The target was the bacterial 50S ribosomal protein L29.

Target sequence: MSFVSQIMRKASIVERSEVPTQEKATKFEELVDEAGMIRDRMEASFKRLSSNEMETLGPGRRKEIAQLTETILKLKSKRKEFRSETIH

Starting binder sequence: MSEEEIKALVTKIVDKAKEEAGGDLAKFRELGFDAIKALEEADPDGELSQLMLQLLEAVDDYIENN

Modelled complex:
Amino acid sequence: MSFVSQIMRKASIVERSEVPTQEKATKFEELVDEAGMIRDRMEASFKRLSSNEMETLGPGRRKEIAQLTETILKLKSKRKEFRSETIH
Amino acid sequence: MSEEEIKALVTKIVDKAKEEAGGDLAKFRELGFDAIKALEEADPDGELSQLMLQLLEAVDDYIENN
């Protein structure tokens, strides 16, 4: 199971929970932080790849970083909704 | 931001990274990720999400095609 899938599964559980909306915002902030930490480790690893390693590992690592960045943006959008108490 | 403003800014950021990298793909990767990270830090709530996504796509496209 990919990191994106794990994060989005946790996000779905929070969205369906019966906790107050402000608590959902806090939990989504935690998910943003978790996804960010994973991506930061991948970025650091990606920047250190040699030319030889880049050919083998680069494409997969670049794609994972992009997917996590997109996921973070989705989580931030939901966090903003919960913080405004605008639920749809 | 309009779509035109987003495209213009993405082009400017990517072209600056290309120029500073001087043809060194490894340097371009570093500069591109730094620009994405700087934008994210300047926009903590993700309000410029389309700019972020288009910048990410443009950086990825250059790396993939070079």
């Amino acid at each position: 199971m990919s990191f994106v899938s794990q994060i989005m599964r946790k996000a779905s559980i929070v969205e369906r929970s019966e906790v107050p909306t402000q608590e959902k915002a806090t939990k989504f902030e935690e998910l943003v932080d978790e996804a960010g930490m994973i991506r930061d480790r991948m970025e650091a690893s990606f920047k250190r790849l040699s030319s030889n390693e880049m050919e083998t590992l680069g494409p997969g690592r670049r794609k994972e970083i992009a997917q996590l960045t997109e996921t973070i943006l989705k989580l931030k959008s939901k966090r903003k909704e919960f913080r405004s108490e605008t639920i749809h | 931001m309009s779509e035109e403003e987003i495209k213009a800014l993405v082009t400017k950021i990517v072209d600056k990274a290309k120029e500073e990298a001087g043809g060194d793909l490894a340097k371009f990767r570093e500069l591109g990720f730094d620009a994405i990270k700087a934008l994210e830090e300047a926009d903590p709530d993700g309000e410029l999400s389309q700019l972020m996504l288009q910048l990410l796509e443009a950086v990825d496209d250059y790396i993939e095609n070079n």

Every structure and outcome described here was computed, and no affinity was measured.

In trial 1, E40D+I63P reduced predicted binding relative to the parent, the best design so far and at this point the starting one. Binder E40, in helix 2, had formed a salt bridge with target R39, and I63, in helix 3, had packed against target R62. The variant could not be placed reliably on the target. Proline lacks the amide hydrogen used in helical hydrogen bonding and may have disturbed helix 3, although either mutation could have been responsible.

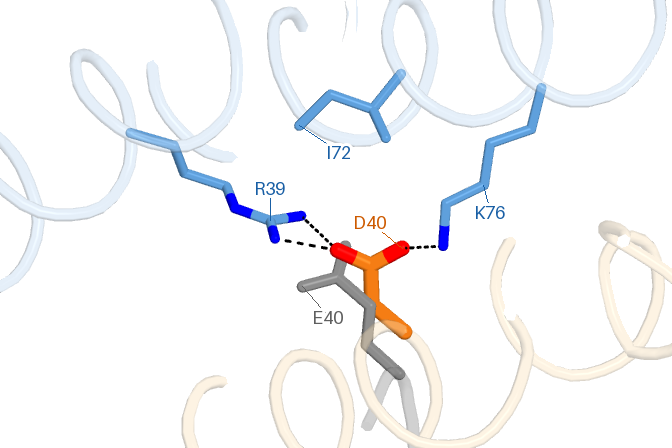
E40D with target R39, I72 and K76; in the close-ups, the old side chain is gray, the new one orange and the target's residues blue. These views use one predicted model apiece and draw its polar contacts as dashes; a bond that most other predictions lack is treated as absent in the text.

Trial 2, E40D+L56R, was predicted to impair binding. Binder L56 in helix 3 had rested against target A66 and T69. Arginine brought a long, charged side chain to these small, neutral residues, plausibly a poor match, but the binding geometry was uncertain and the contribution of E40D unknown.

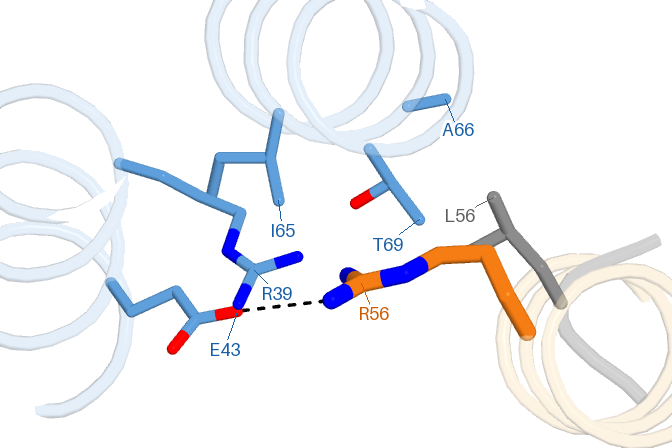
L56R with target R39, E43, I65, A66 and T69.

Predicted binding fell with D34Q+D45T in trial 3. Binder D34 in helix 2 had paired with target K47, and D45, in the loop between helices 2 and 3, with target R79 and R83. Neutral side chains cannot form these salt bridges, but without a dependable model of the complex, the cost could not be traced to either site.

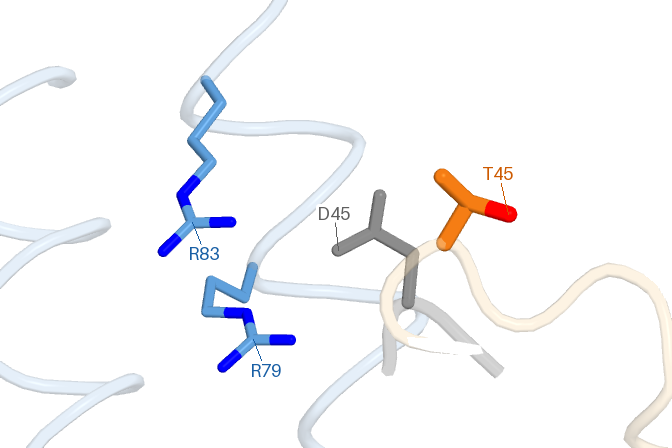
D45T with target R79 and R83, the variant superimposed on the parent's pose.

In trial 4, P44W+I63L was predicted to be harmful. The backbone of binder P44 had hydrogen-bonded to target K76 and R79. Exchanging rigid proline for bulky tryptophan may have reshaped that loop, while leucine altered the side chain lying against target R62. No clear binding mode emerged.

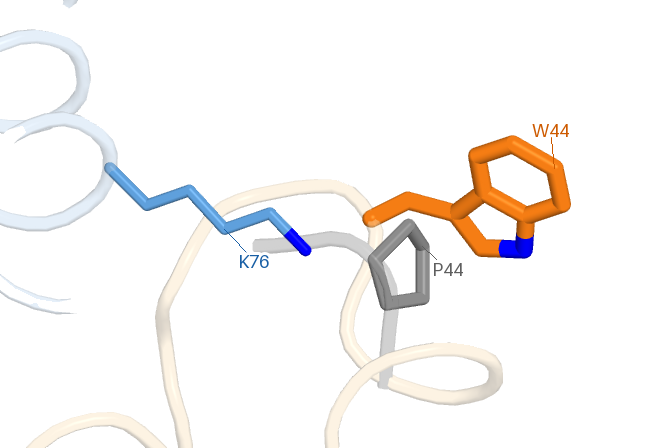
P44W beside target K76.

F33L+D45F, in trial 5, also lowered predicted binding. Binder F33 in helix 2 had packed against target F46 and I65, a hydrophobic patch well suited to an aromatic ring. Leucine offered less surface there, and phenylalanine at position 45 put a nonpolar ring beside the target's arginines. Either might have mattered, as the variant's placement was unresolved.

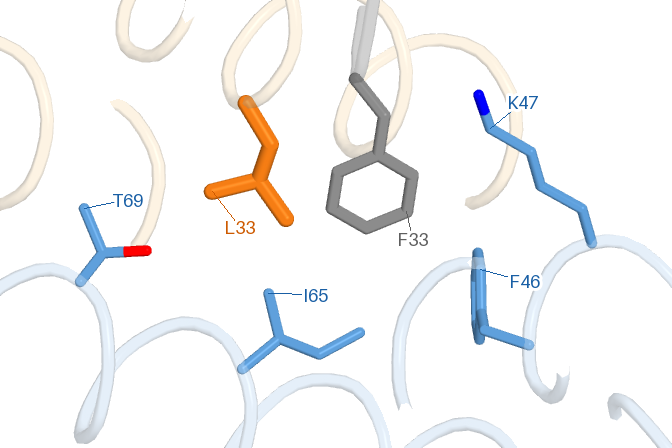
F33L with target F46, K47, I65 and T69.

Trial 6 introduced R29K+L56M, and predicted binding was reduced. Binder R29 in helix 2 had lain against target F46 and M54. Lysine kept the charge but lacked the flat guanidinium group, and methionine offered target A66 and T69 a more flexible partner than leucine. Conservative as both mutations were, they yielded no trustworthy complex.

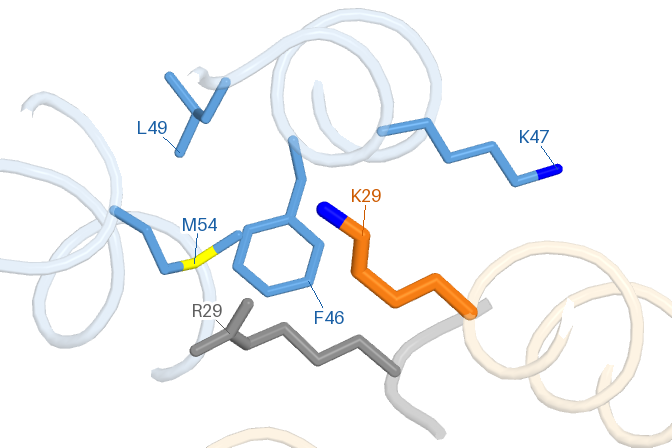
R29K with target F46, K47, L49 and M54.

The pair E30Q+E40Q was predicted to impair binding in trial 7. Binder E30 in helix 2 had only grazed target K47, whereas E40 had been paired with target R39. Removing negative charge near these basic residues may have weakened the attraction, although the model was too uncertain to show it.

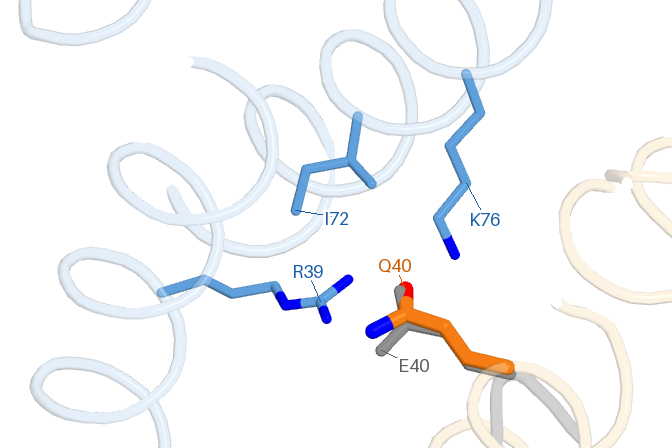
E40Q with target R39, I72 and K76, the variant overlaid on the parent's pose.

With P44Y+D60E, trial 8 gave weaker predicted binding. The loop proline again gave way to an aromatic residue, and binder D60, which had packed against target R62 from helix 3, was lengthened by a methylene group. The variant found no well-defined position on the target, and the two effects could not be separated.

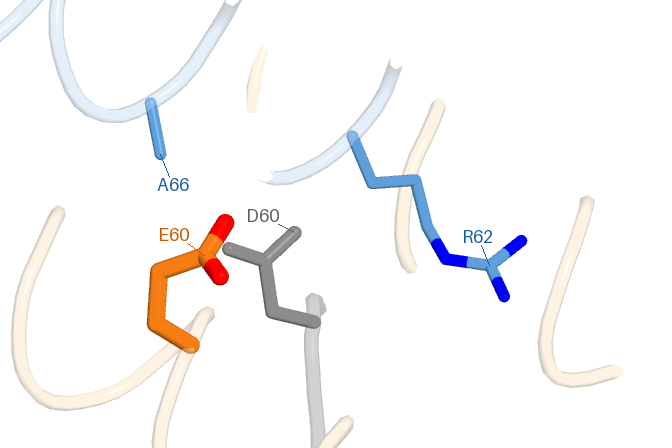
D60E with target R62 and A66.

In trial 9, I36V improved predicted binding, and the variant became the parent. Neither isoleucine nor valine at this helix 2 position made a steady contact with the target, but binder M52 gained packing against target T69. The smaller side chain may have let the binder's helices settle differently, an indirect effect that the contacts could not establish.

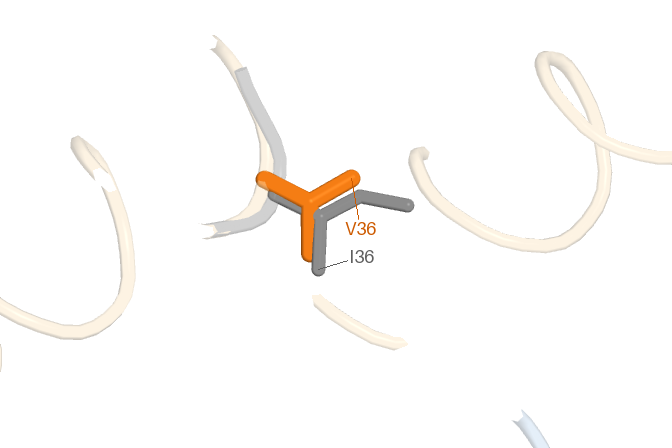
I36V, with no target residue close enough to be drawn.

Trial 10, K37T+E40D, greatly reduced predicted binding. In the new parent, binder K37 in helix 2 had formed salt bridges with target D40 and E43, near the one between binder E40 and target R39. Threonine is short and favors helices less than lysine, so it may have served this polar patch poorly. Both mutations affected the same patch, and no reliable arrangement was found.

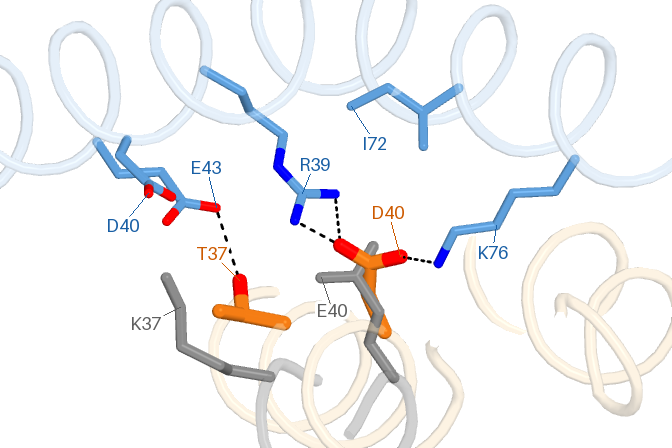
K37T+E40D with target R39, D40, E43, I72 and K76.

K37H+L56Q was predicted to be helpful in trial 11 and was carried forward. Binder H37 gave up the lysine's salt bridges and instead packed against target E43 and hydrogen-bonded to it. Binder Q56 kept the packing on target A66 and added a hydrogen bond to target T69, whose hydroxyl suits an amide partner. The gain, which belonged to the pair, came despite the loss of binder F33's contact with target I65 and binder D34's salt bridge with target K47.

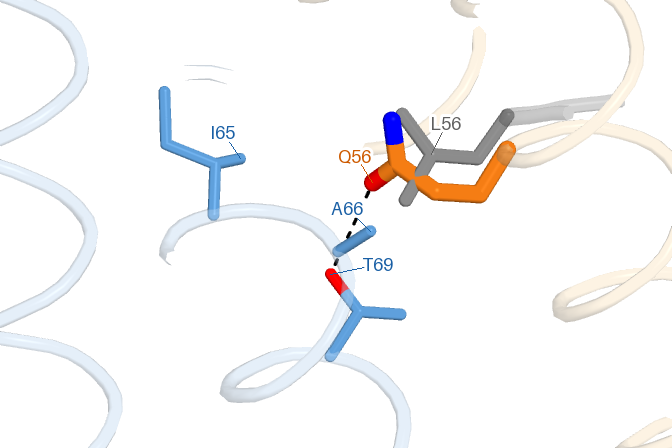
L56Q with target I65, A66 and T69.

Predicted binding dropped sharply with E40D+M52L in trial 12. Locally, little seemed amiss: binder D40 still paired with target R39 and also engaged target K76, while L52 in helix 3 packed on target T69 and L73 as methionine had. Elsewhere, binder D43 gained a backbone hydrogen bond to target K76, and Q56 gained packing on target T69. However, binder P44, D45 and L53 lost their contacts with target K76, R79 and E70, respectively. This rearrangement may have been costly, but the contacts did not clearly explain so large a decline.

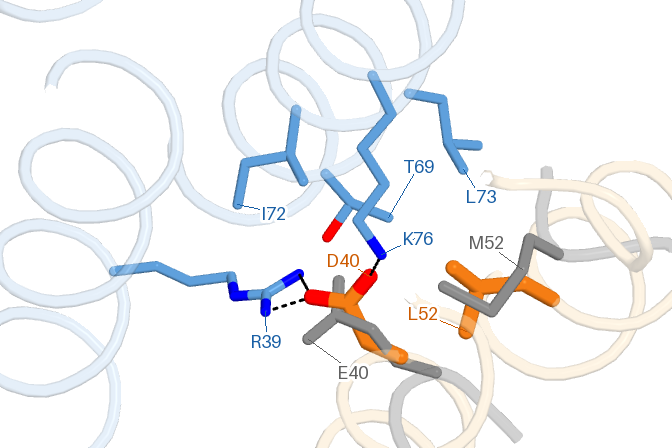
E40D+M52L with target R39, T69, I72, L73 and K76.

In trial 13, H37R alone was predicted to be very harmful. Arginine replaced the histidine's hydrogen bond and packing with salt bridges to target D40 and E43, and binder F33 regained target I65. Yet the new positive charge also lay close to target R39. Repulsion there, together with the lost fit against target E43, probably outweighed the added salt bridges.

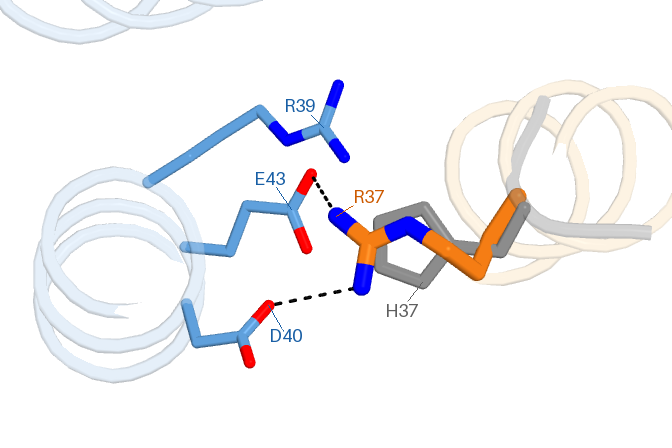
H37R with target R39, D40 and E43.

Trial 14, H37T+Q50E, left predicted binding far weaker. Binder Q50 in helix 3 had made no lasting target contact, so the histidine's hold on target E43 was the more obvious thing to lose. The complex was poorly defined, however, and an effect of the added negative charge could not be excluded.

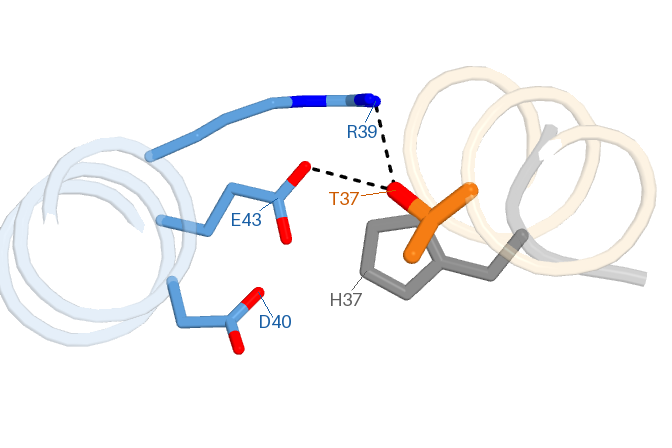
H37T with target R39, D40 and E43.

H37T+E40D was predicted to impair binding severely in trial 15. It shortened the binder side chains facing target E43 and R39, and the variant had no credible placement. Threonine at position 37 had now accompanied large declines with different partner mutations, which suggested, without proving, that it was unsuitable.

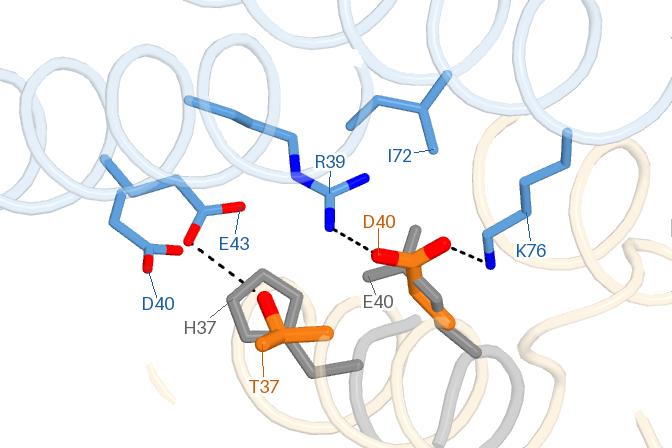
H37T+E40D with target R39, D40, E43, I72 and K76.

In trial 16, D45Y+E64A caused a large fall in predicted binding. Tyrosine replaced the loop aspartate paired with target R79 and R83, and alanine removed a helix 3 glutamate that had only brushed target R62. As with phenylalanine, a bulky ring may have fitted the loop badly, though no dependable structure was available to confirm this.

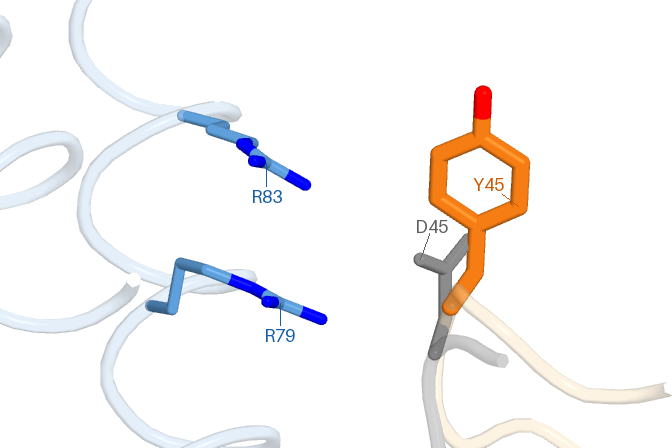
D45Y with target R79 and R83.

Predicted binding was greatly reduced by S49V+L53N in trial 17. In helix 3, binder S49 had packed against target L73, and L53 against target E70 and L73. Valine added a branch where a small residue had sat, and asparagine put a polar group against the target's leucine. Either could have spoiled this packing, and the binding mode became uncertain.

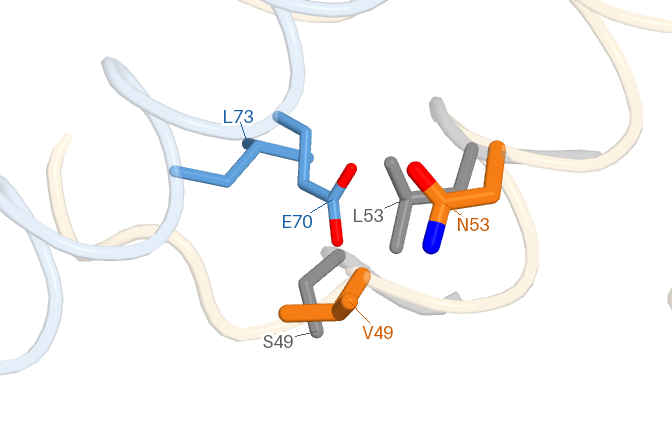
S49V+L53N with target E70 and L73.

Trial 18, D45N+D60N, greatly improved predicted binding and supplied the new parent. Binder N45 gave up the salt bridges with target R79 and R83 and packed against target K80, while N60 kept its contact with target R62 and added target F46. Binder R29 moved off target F46 to pack on target K47 and hydrogen-bond to the backbone of target K47 and L49. Binder P44 lost its bond to target K76, and Q56 its packing on target A66. Asparagine preserves the size of aspartate without the charge, which may have eased the approach to the aromatic ring and allowed this new seating. Neither mutation could be credited alone, but the salt bridges at position 45 were evidently dispensable in this combination.

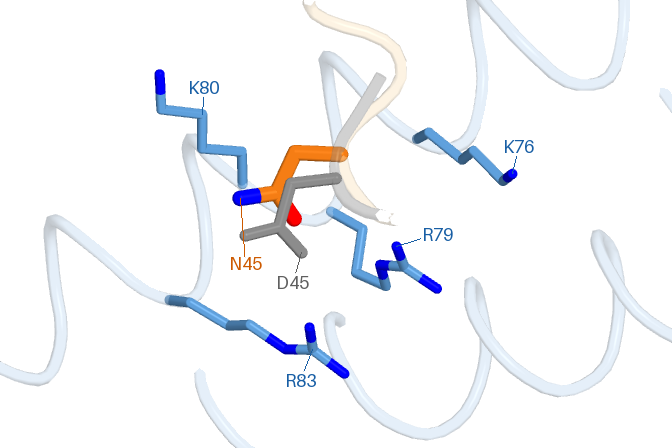
D45N with target K76, R79, K80 and R83.

In trial 19, the reversion Q56L was predicted to be strongly harmful. Binder Q56 had packed against target I65 and T69 and hydrogen-bonded to T69. Leucine could offer packing but no side-chain hydrogen bond, and the variant could not be positioned with confidence. This single mutation showed that the parent's predicted binding depended on the glutamine, probably through its amide.

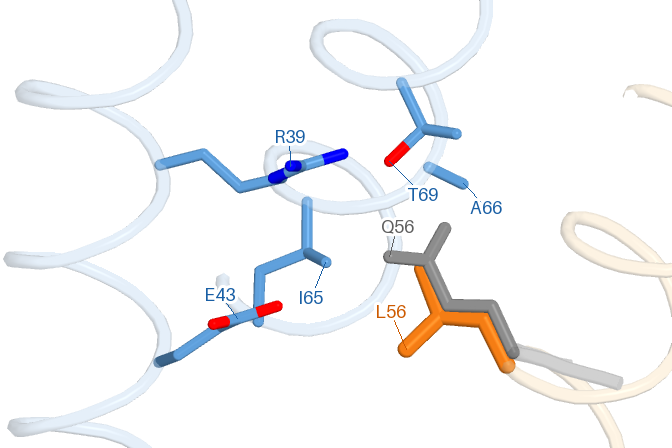
Q56L with target R39, E43, I65, A66 and T69, the variant superimposed on the parent's pose.

The best design overall was that of trial 18, carrying I36V+K37H+D45N+L56Q+D60N. Its interface was modelled with confidence, and its predicted binding was far better than that of the starting design.

Final binder sequence: MSEEEIKALVTKIVDKAKEEAGGDLAKFRELGFDAVHALEEADPNGELSQLMLQLQEAVNDYIENN

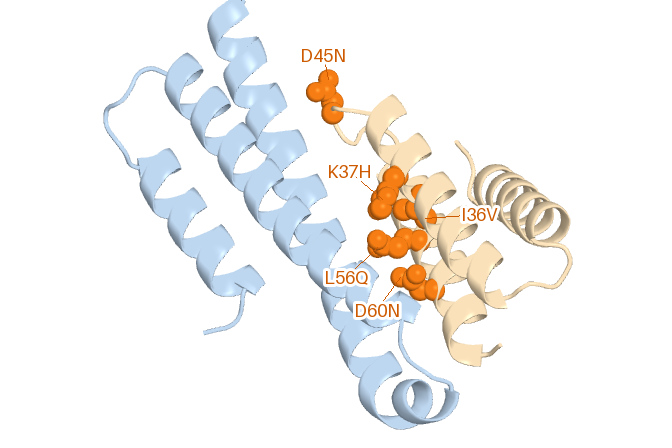
The whole final complex, with the target in pale blue, the binder in pale orange and the side chains that differ from the start as orange spheres.

Against this target, the predictions favored a packed center with well-matched polar side chains around it. Binder F33, N60 and I63 gathered on target F46, while small S49 and hydrophobic M52 and L53 covered target T69 and L73. The clearest single-position preferences were glutamine over leucine at binder position 56, hydrogen-bonding to target T69, and histidine over arginine at 37, hydrogen-bonding to target E43. Valine was preferred to isoleucine at 36, away from the contact surface, and asparagines at 45 and 60 were favored as a pair.

Around this center, binder R29 and the backbone of P44 made hydrogen bonds to the target, and acidic binder residues met its basic ones: E30 with K47, E40 with R39 and K76, E47 with K80, and E57, D61 and E64 with R62. Extra salt bridges did not guarantee better predicted binding, particularly when they brought a positive charge close to target R39. The predictions also argued against aromatic residues at binder positions 44 and 45, threonine at 37, aspartate at 40, asparagine at 53 and proline at 63, though each of these was tested only alongside another mutation.